Student: What is the most distinctive residue at this site?

Tutor: A loop tryptophan, next to a phenylalanine. The target is a bacterial YHS domain-containing protein, possibly just one domain of it.

Student: The target sequence is: MKALLISMLLFTSQLILANEPVSTSFWNNIAIGEHDSLGYYNEGLVASAPTPLGDKQFVVNWQGAQWRFASQASADKFAQDPRRYAPRYNGHCANALSLGEGLINTDGRVWEFFGDKLHLFYAERGRQRWLKGDWQSYQLEADKAWQVILNKI

The starting design, an 88-residue minibinder, is: SEEMMMMMMMLMMMMMMIDEELKMLMNDNDDDDDQMKRDLKEAMKVFKHLFKLLKNGTGSKEELEKKLKNLRRAIKQMMEQINRRIGF

How do they meet?

Tutor: The binder's second and third helices face the target's aromatic pair, F26 and W27, along with its N105 to R109 stretch and Y122. Structures and binding changes here all come from computation, not measurement.

Student: What does R73->M do in the binder's third helix?

Tutor: Computed binding stays about level, so the start remains the parent sequence. Methionine rests on target F26 as arginine does, suggesting the charge is dispensable, though the pose shifts.

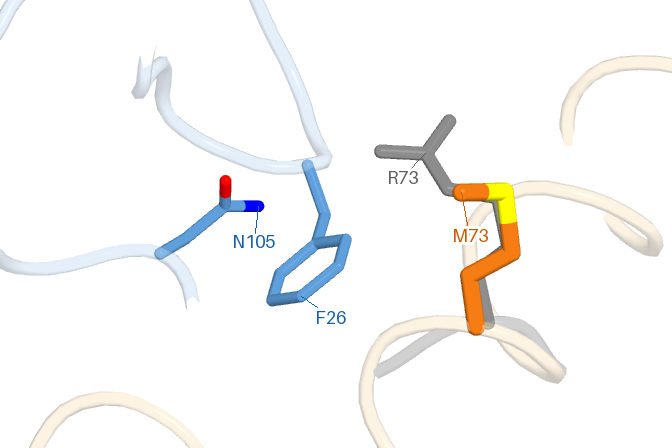
R73->M beside F26 and N105, with the old side chain gray, the new one orange and target residues blue. In every panel, a dashed line is a polar contact in that particular model; only those that persist from model to model count as bonds in the text.

Student: And Q35->N, in the second helix?

Tutor: Predicted binding is weaker. Glutamine hydrogen-bonds to the target backbone at N105 and D107. Asparagine, a carbon shorter, apparently cannot reach there and bonds to the backbone of Y122 instead.

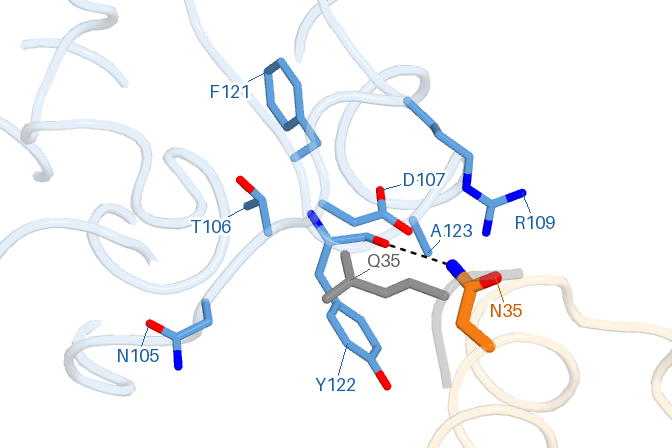
Q35->N with target N105, T106, D107 and Y122.

Student: What about D39->E + A43->G + K66->Q?

Tutor: Predicted affinity increases, and this mutant becomes the parent sequence. The pose shifts, and position 39 trades a hydrogen bond to target Y122 for bonds to S25, W27 and the F26 backbone. Binder G43 only grazes W27, where alanine packs against it, and position 66 has no steady contact either way. This comparison cannot divide the credit.

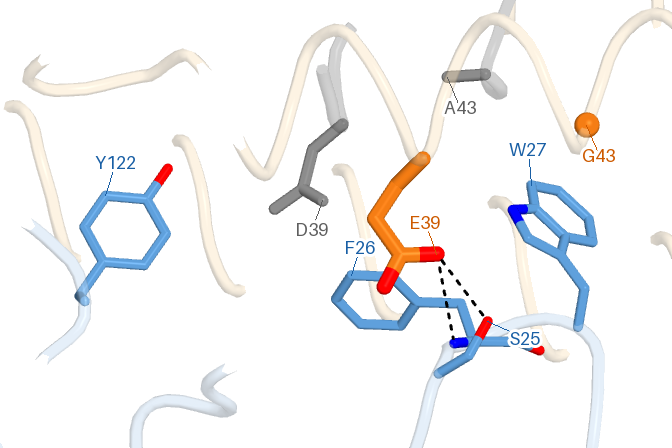
D39->E and A43->G near target S25, F26, W27 and Y122.

Student: How does R38->Y fare?

Tutor: Computed binding goes down. Arginine forms a salt bridge with target D107, despite the like charge of R109 nearby. Neutral tyrosine gives up that pairing and finds no lasting replacement.

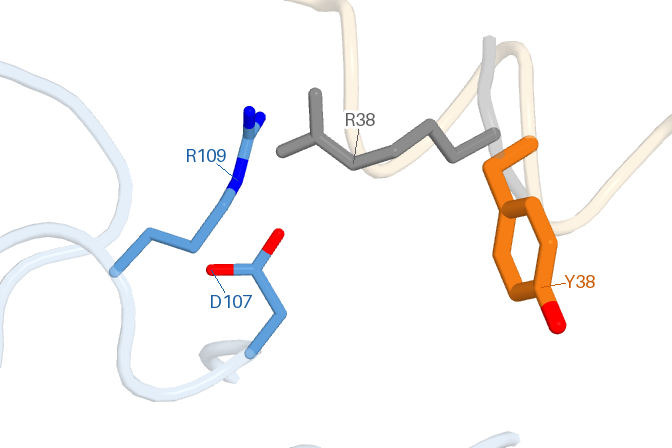
R38->Y with target D107 and R109.

Student: Suppose we reverse one edit, with E39->D?

Tutor: That is predicted to weaken binding. Aspartate still touches target F26 but loses glutamate's side-chain bonds to the loop. The charge is unchanged, so reach probably matters, and E39 contributes in its own right.

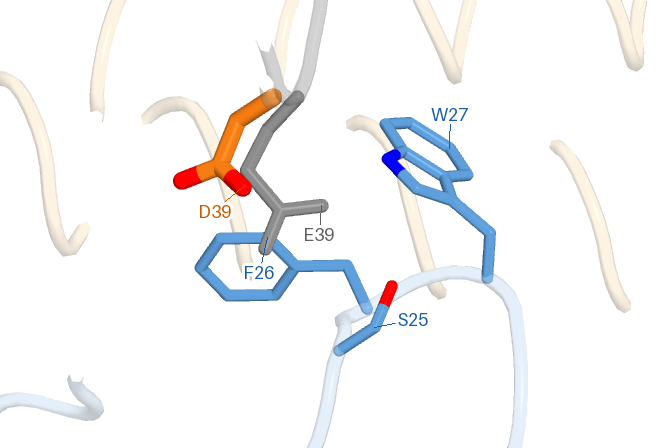
E39->D beside target S25, F26 and W27.

Student: What happens with G43->L?

Tutor: Predicted affinity decreases sharply. Leucine makes no steady target contact, and binder E39 loses its hold on target S25. I infer that the added bulk keeps the helix from sitting close to the loop.

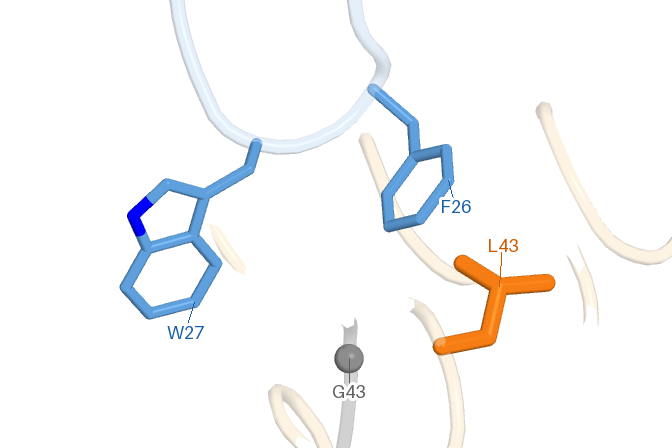
G43->L near target F26 and W27.

Student: And an aromatic there, G43->Y?

Tutor: Predicted binding is again much weaker. No reliable pose emerges, so the contacts are unknown, but crowding near target W27 would fit both results.

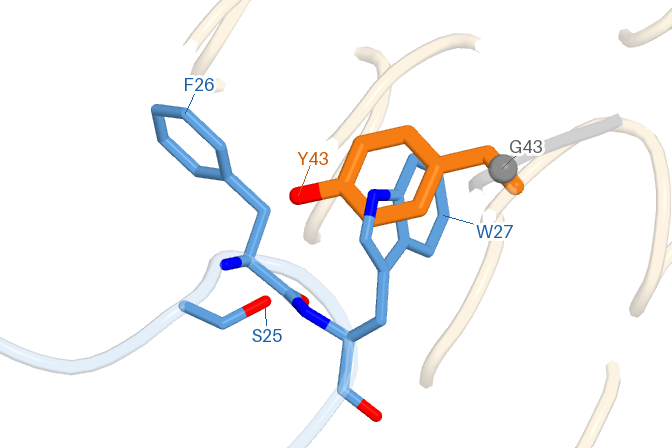
G43->Y laid onto the parent sequence's pose, with target S25, F26 and W27.

Student: What comes of Q35->F + A74->Y + Q81->A?

Tutor: Computed binding goes down steeply, and the pose is uncertain. Phenylalanine cannot make Q35's hydrogen bonds, tyrosine may crowd the spot where A74 meets target F26 and W27, and alanine trims a side chain lying on F26 and I104. Any of them could be responsible.

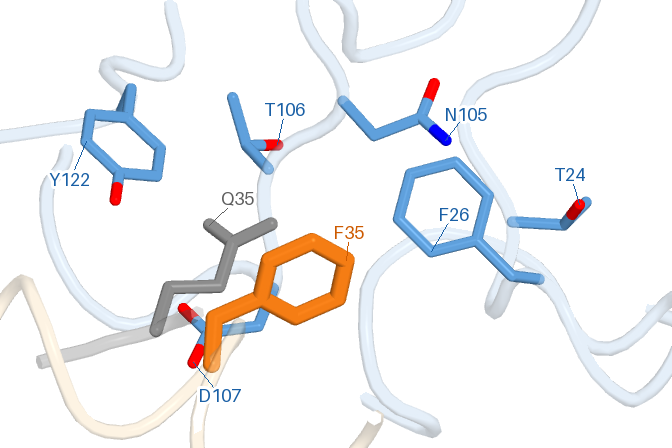
Q35->F with target F26, N105, D107 and Y122.

Student: How about R84->Y, late in the third helix?

Tutor: Predicted affinity hardly moves, so arginine stays. It bonds to the backbone of target L103 and leans on I104. Tyrosine instead bonds to N95 and lies against A96, E101, I104 and Y122, apparently an even trade.

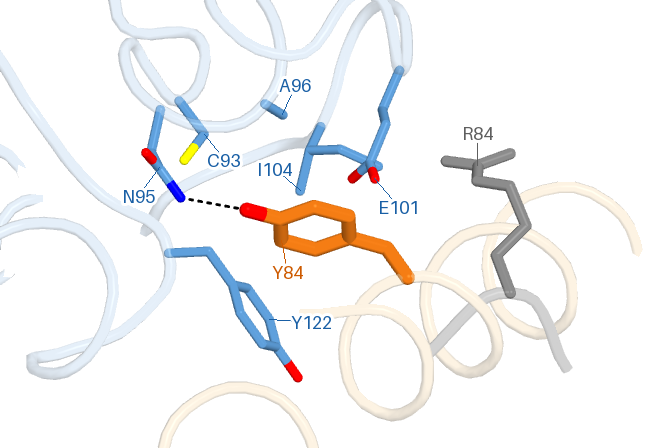
R84->Y with target N95, A96, E101, I104 and Y122, the old binder laid onto the new pose.

Student: What does I82->L do?

Tutor: It is predicted to strengthen binding, and joins the parent sequence. Neither residue steadily touches the target, so contacts do not explain the gain. Leucine generally suits helices better, which might help.

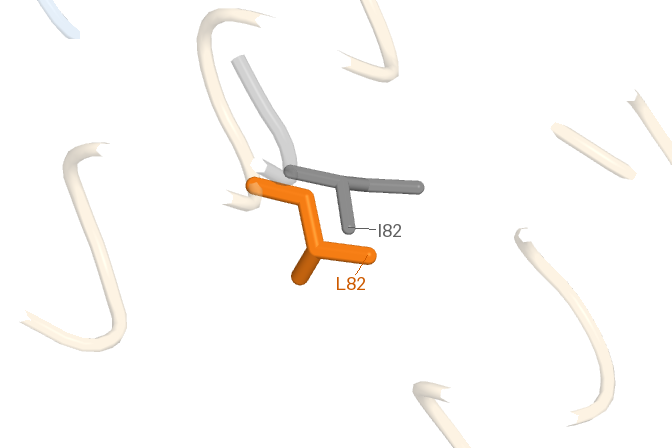
I82->L, with no target residue close enough to draw.

Student: And D32->E, in the second helix?

Tutor: Predicted affinity decreases. Both acids lie against target R125 and form a salt bridge with it, so the contacts leave the loss unexplained.

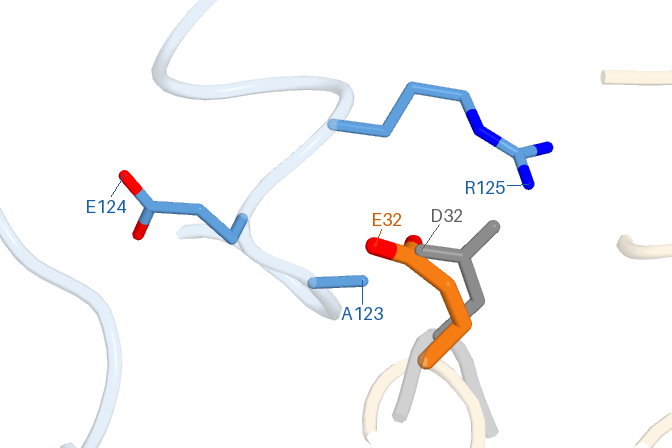
D32->E beside target A123, E124 and R125.

Student: What about D30->T + E42->D + R84->L?

Tutor: Computed binding goes down. Binder position 30, in a loop, loses its salt bridge with target R125. The shorter D42 merely brushes W27, and L84 gives up arginine's bonds to the E101 and L103 backbone. Their separate costs are unknown.

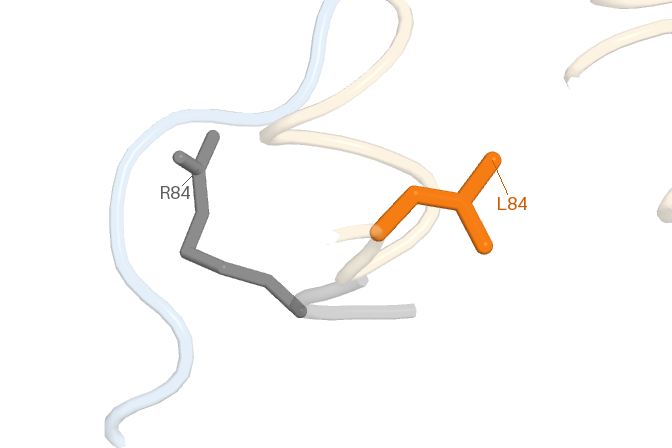
R84->L, the old binder laid onto the new pose, with no target residue close enough to draw.

Student: How does Q35->R fare?

Tutor: Predicted binding is far weaker. Arginine keeps the packing and the bond to target N105's backbone, but loses those to N105's side chain and D107's backbone. Glutamine's amide both donates and accepts hydrogen bonds, whereas arginine's side chain only donates, which may be the mismatch.

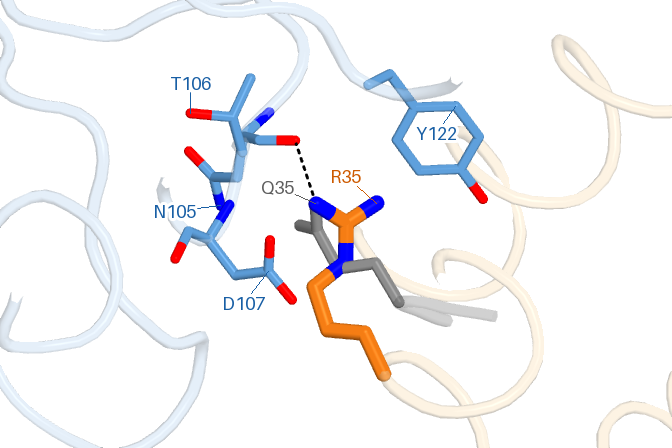
Q35->R with target N105, T106, D107 and Y122.

Student: And E39->M?

Tutor: Predicted affinity decreases greatly. Methionine still lies against target S25 and F26, but the hydrogen bonds to S25 and the F26 backbone disappear. Length alone seems insufficient without a polar tip.

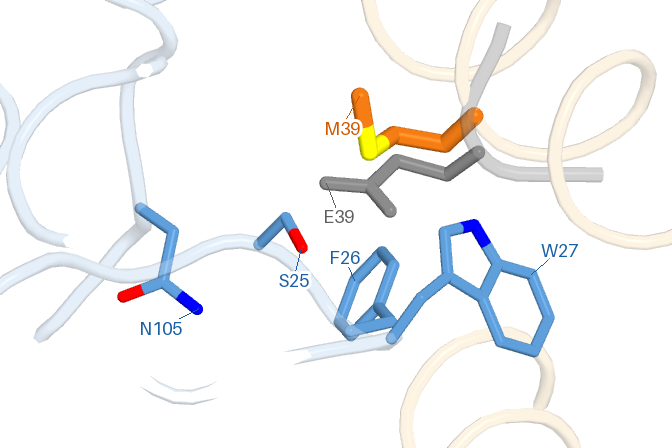
E39->M near target S25, F26, W27 and N105.

Student: What happens with D33->F + Q35->K + G43->P?

Tutor: Computed binding goes down a long way. The pose shifts, and position 33 loses its bond to target Y122. Lysine replaces glutamine's hydrogen bonds with a salt bridge to D107, while binder R38 loses its own. Proline touches W27 but may distort the helix. No single edit can be blamed.

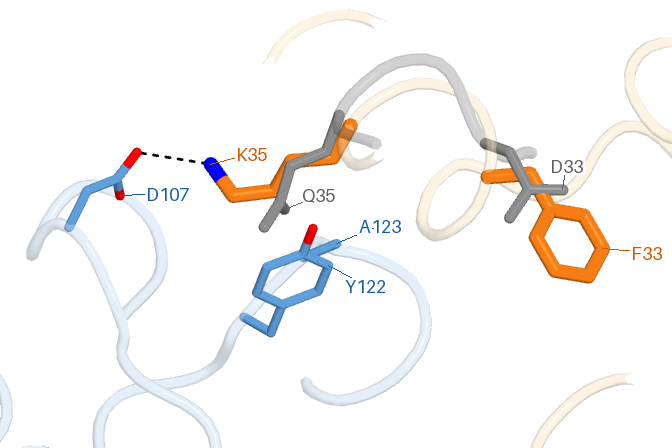
Q35->K and D33->F with target D107, Y122 and A123, the old binder laid onto the new pose.

Student: And M36->L + E39->D + R84->I?

Tutor: This mutant is predicted to weaken binding severely, with no dependable pose. E39->D is already unfavorable alone. Disturbing M36's contact with target F26, or R84's bonds to the target backbone, may add to that.

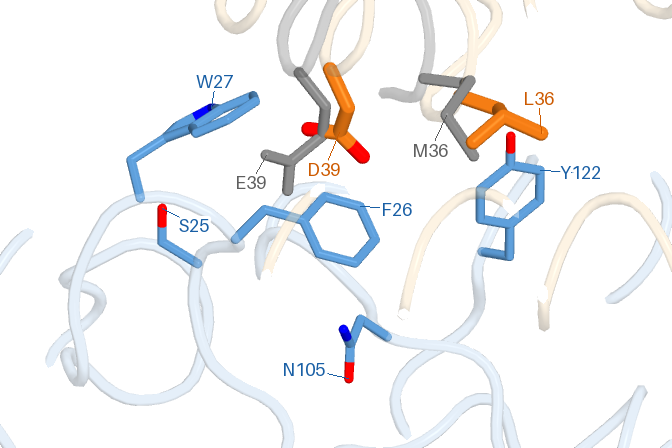
E39->D and M36->L near target S25, F26, W27 and Y122.

Student: What does G87->L do, at the end of the third helix?

Tutor: Computed binding goes up, and the edit enters the parent sequence. Glycine has no steady contact, whereas leucine rests on target E101 and may also firm up the helix. Binder R84 gains a salt bridge with E101 and F47 meets W27, though D33 and M36 lose contacts.

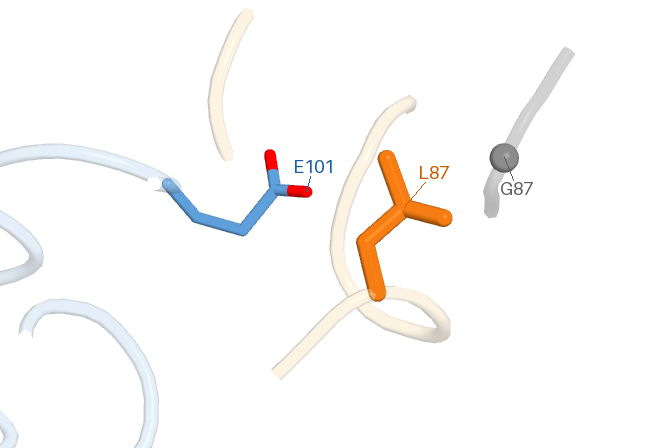
G87->L beside target E101, the old binder laid onto the new pose.

Student: How about M36->E?

Tutor: Predicted binding is weaker. Methionine only skims target F26 and Y122, while glutamate hydrogen-bonds to Y122. However, binder D32 loses contacts with A123, E124 and R125, which may outweigh the new bond.

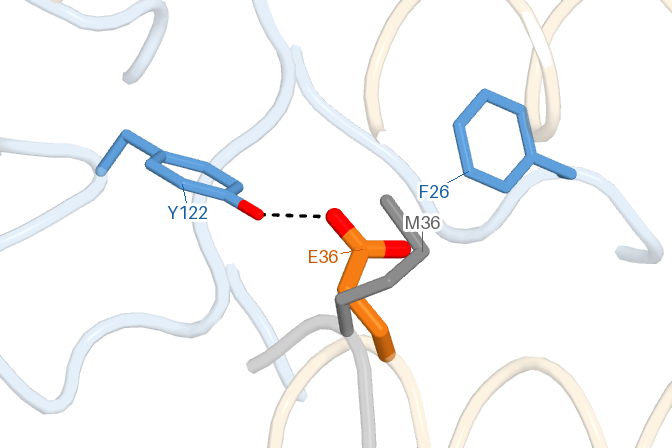
M36->E with target F26 and Y122.

Student: Which design comes out best overall?

Tutor: The one carrying D39->E + A43->G + K66->Q + I82->L + G87->L. Its predicted binding is much stronger than the start's, and its interface is modelled confidently.

Its sequence is: SEEMMMMMMMLMMMMMMIDEELKMLMNDNDDDDDQMKRELKEGMKVFKHLFKLLKNGTGSKEELEQKLKNLRRAIKQMMEQLNRRILF

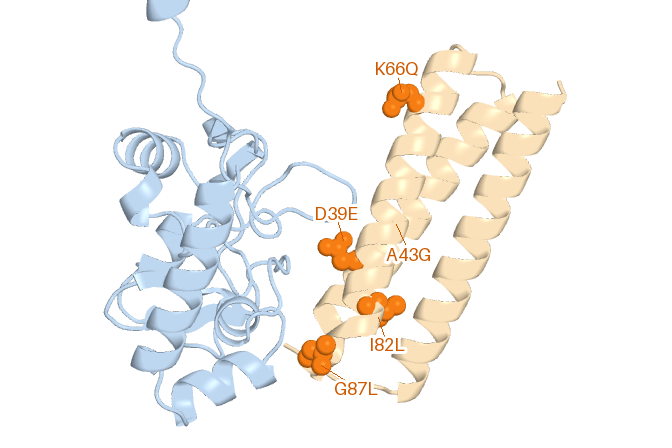
The final complex, with the target pale blue, the binder pale orange and side chains that differ from the start as orange spheres.

Student: So what does this target want from a binder?

Tutor: The predictions favor polar side chains of the right length: glutamine at binder position 35 for the target's N105 to D107 backbone, and glutamate at 39 for its S25 to W27 loop. They also favor R38 opposite target D107, and aspartate at 32 opposite R125.

Binder F47, L71, A74 and M78 give target W27 a nonpolar surround, while Q77 and Q81 lie on F26 and F88 covers A96, I104 and Y122. Leucine is favored at 87, against target E101, and at 82, away from the interface. Position 73 tolerates methionine, and 84 takes arginine or tyrosine.

The predictions argue against bulk at 43, an acid at 36, and shortening the side chain or replacing the polar tip at 35 or 39.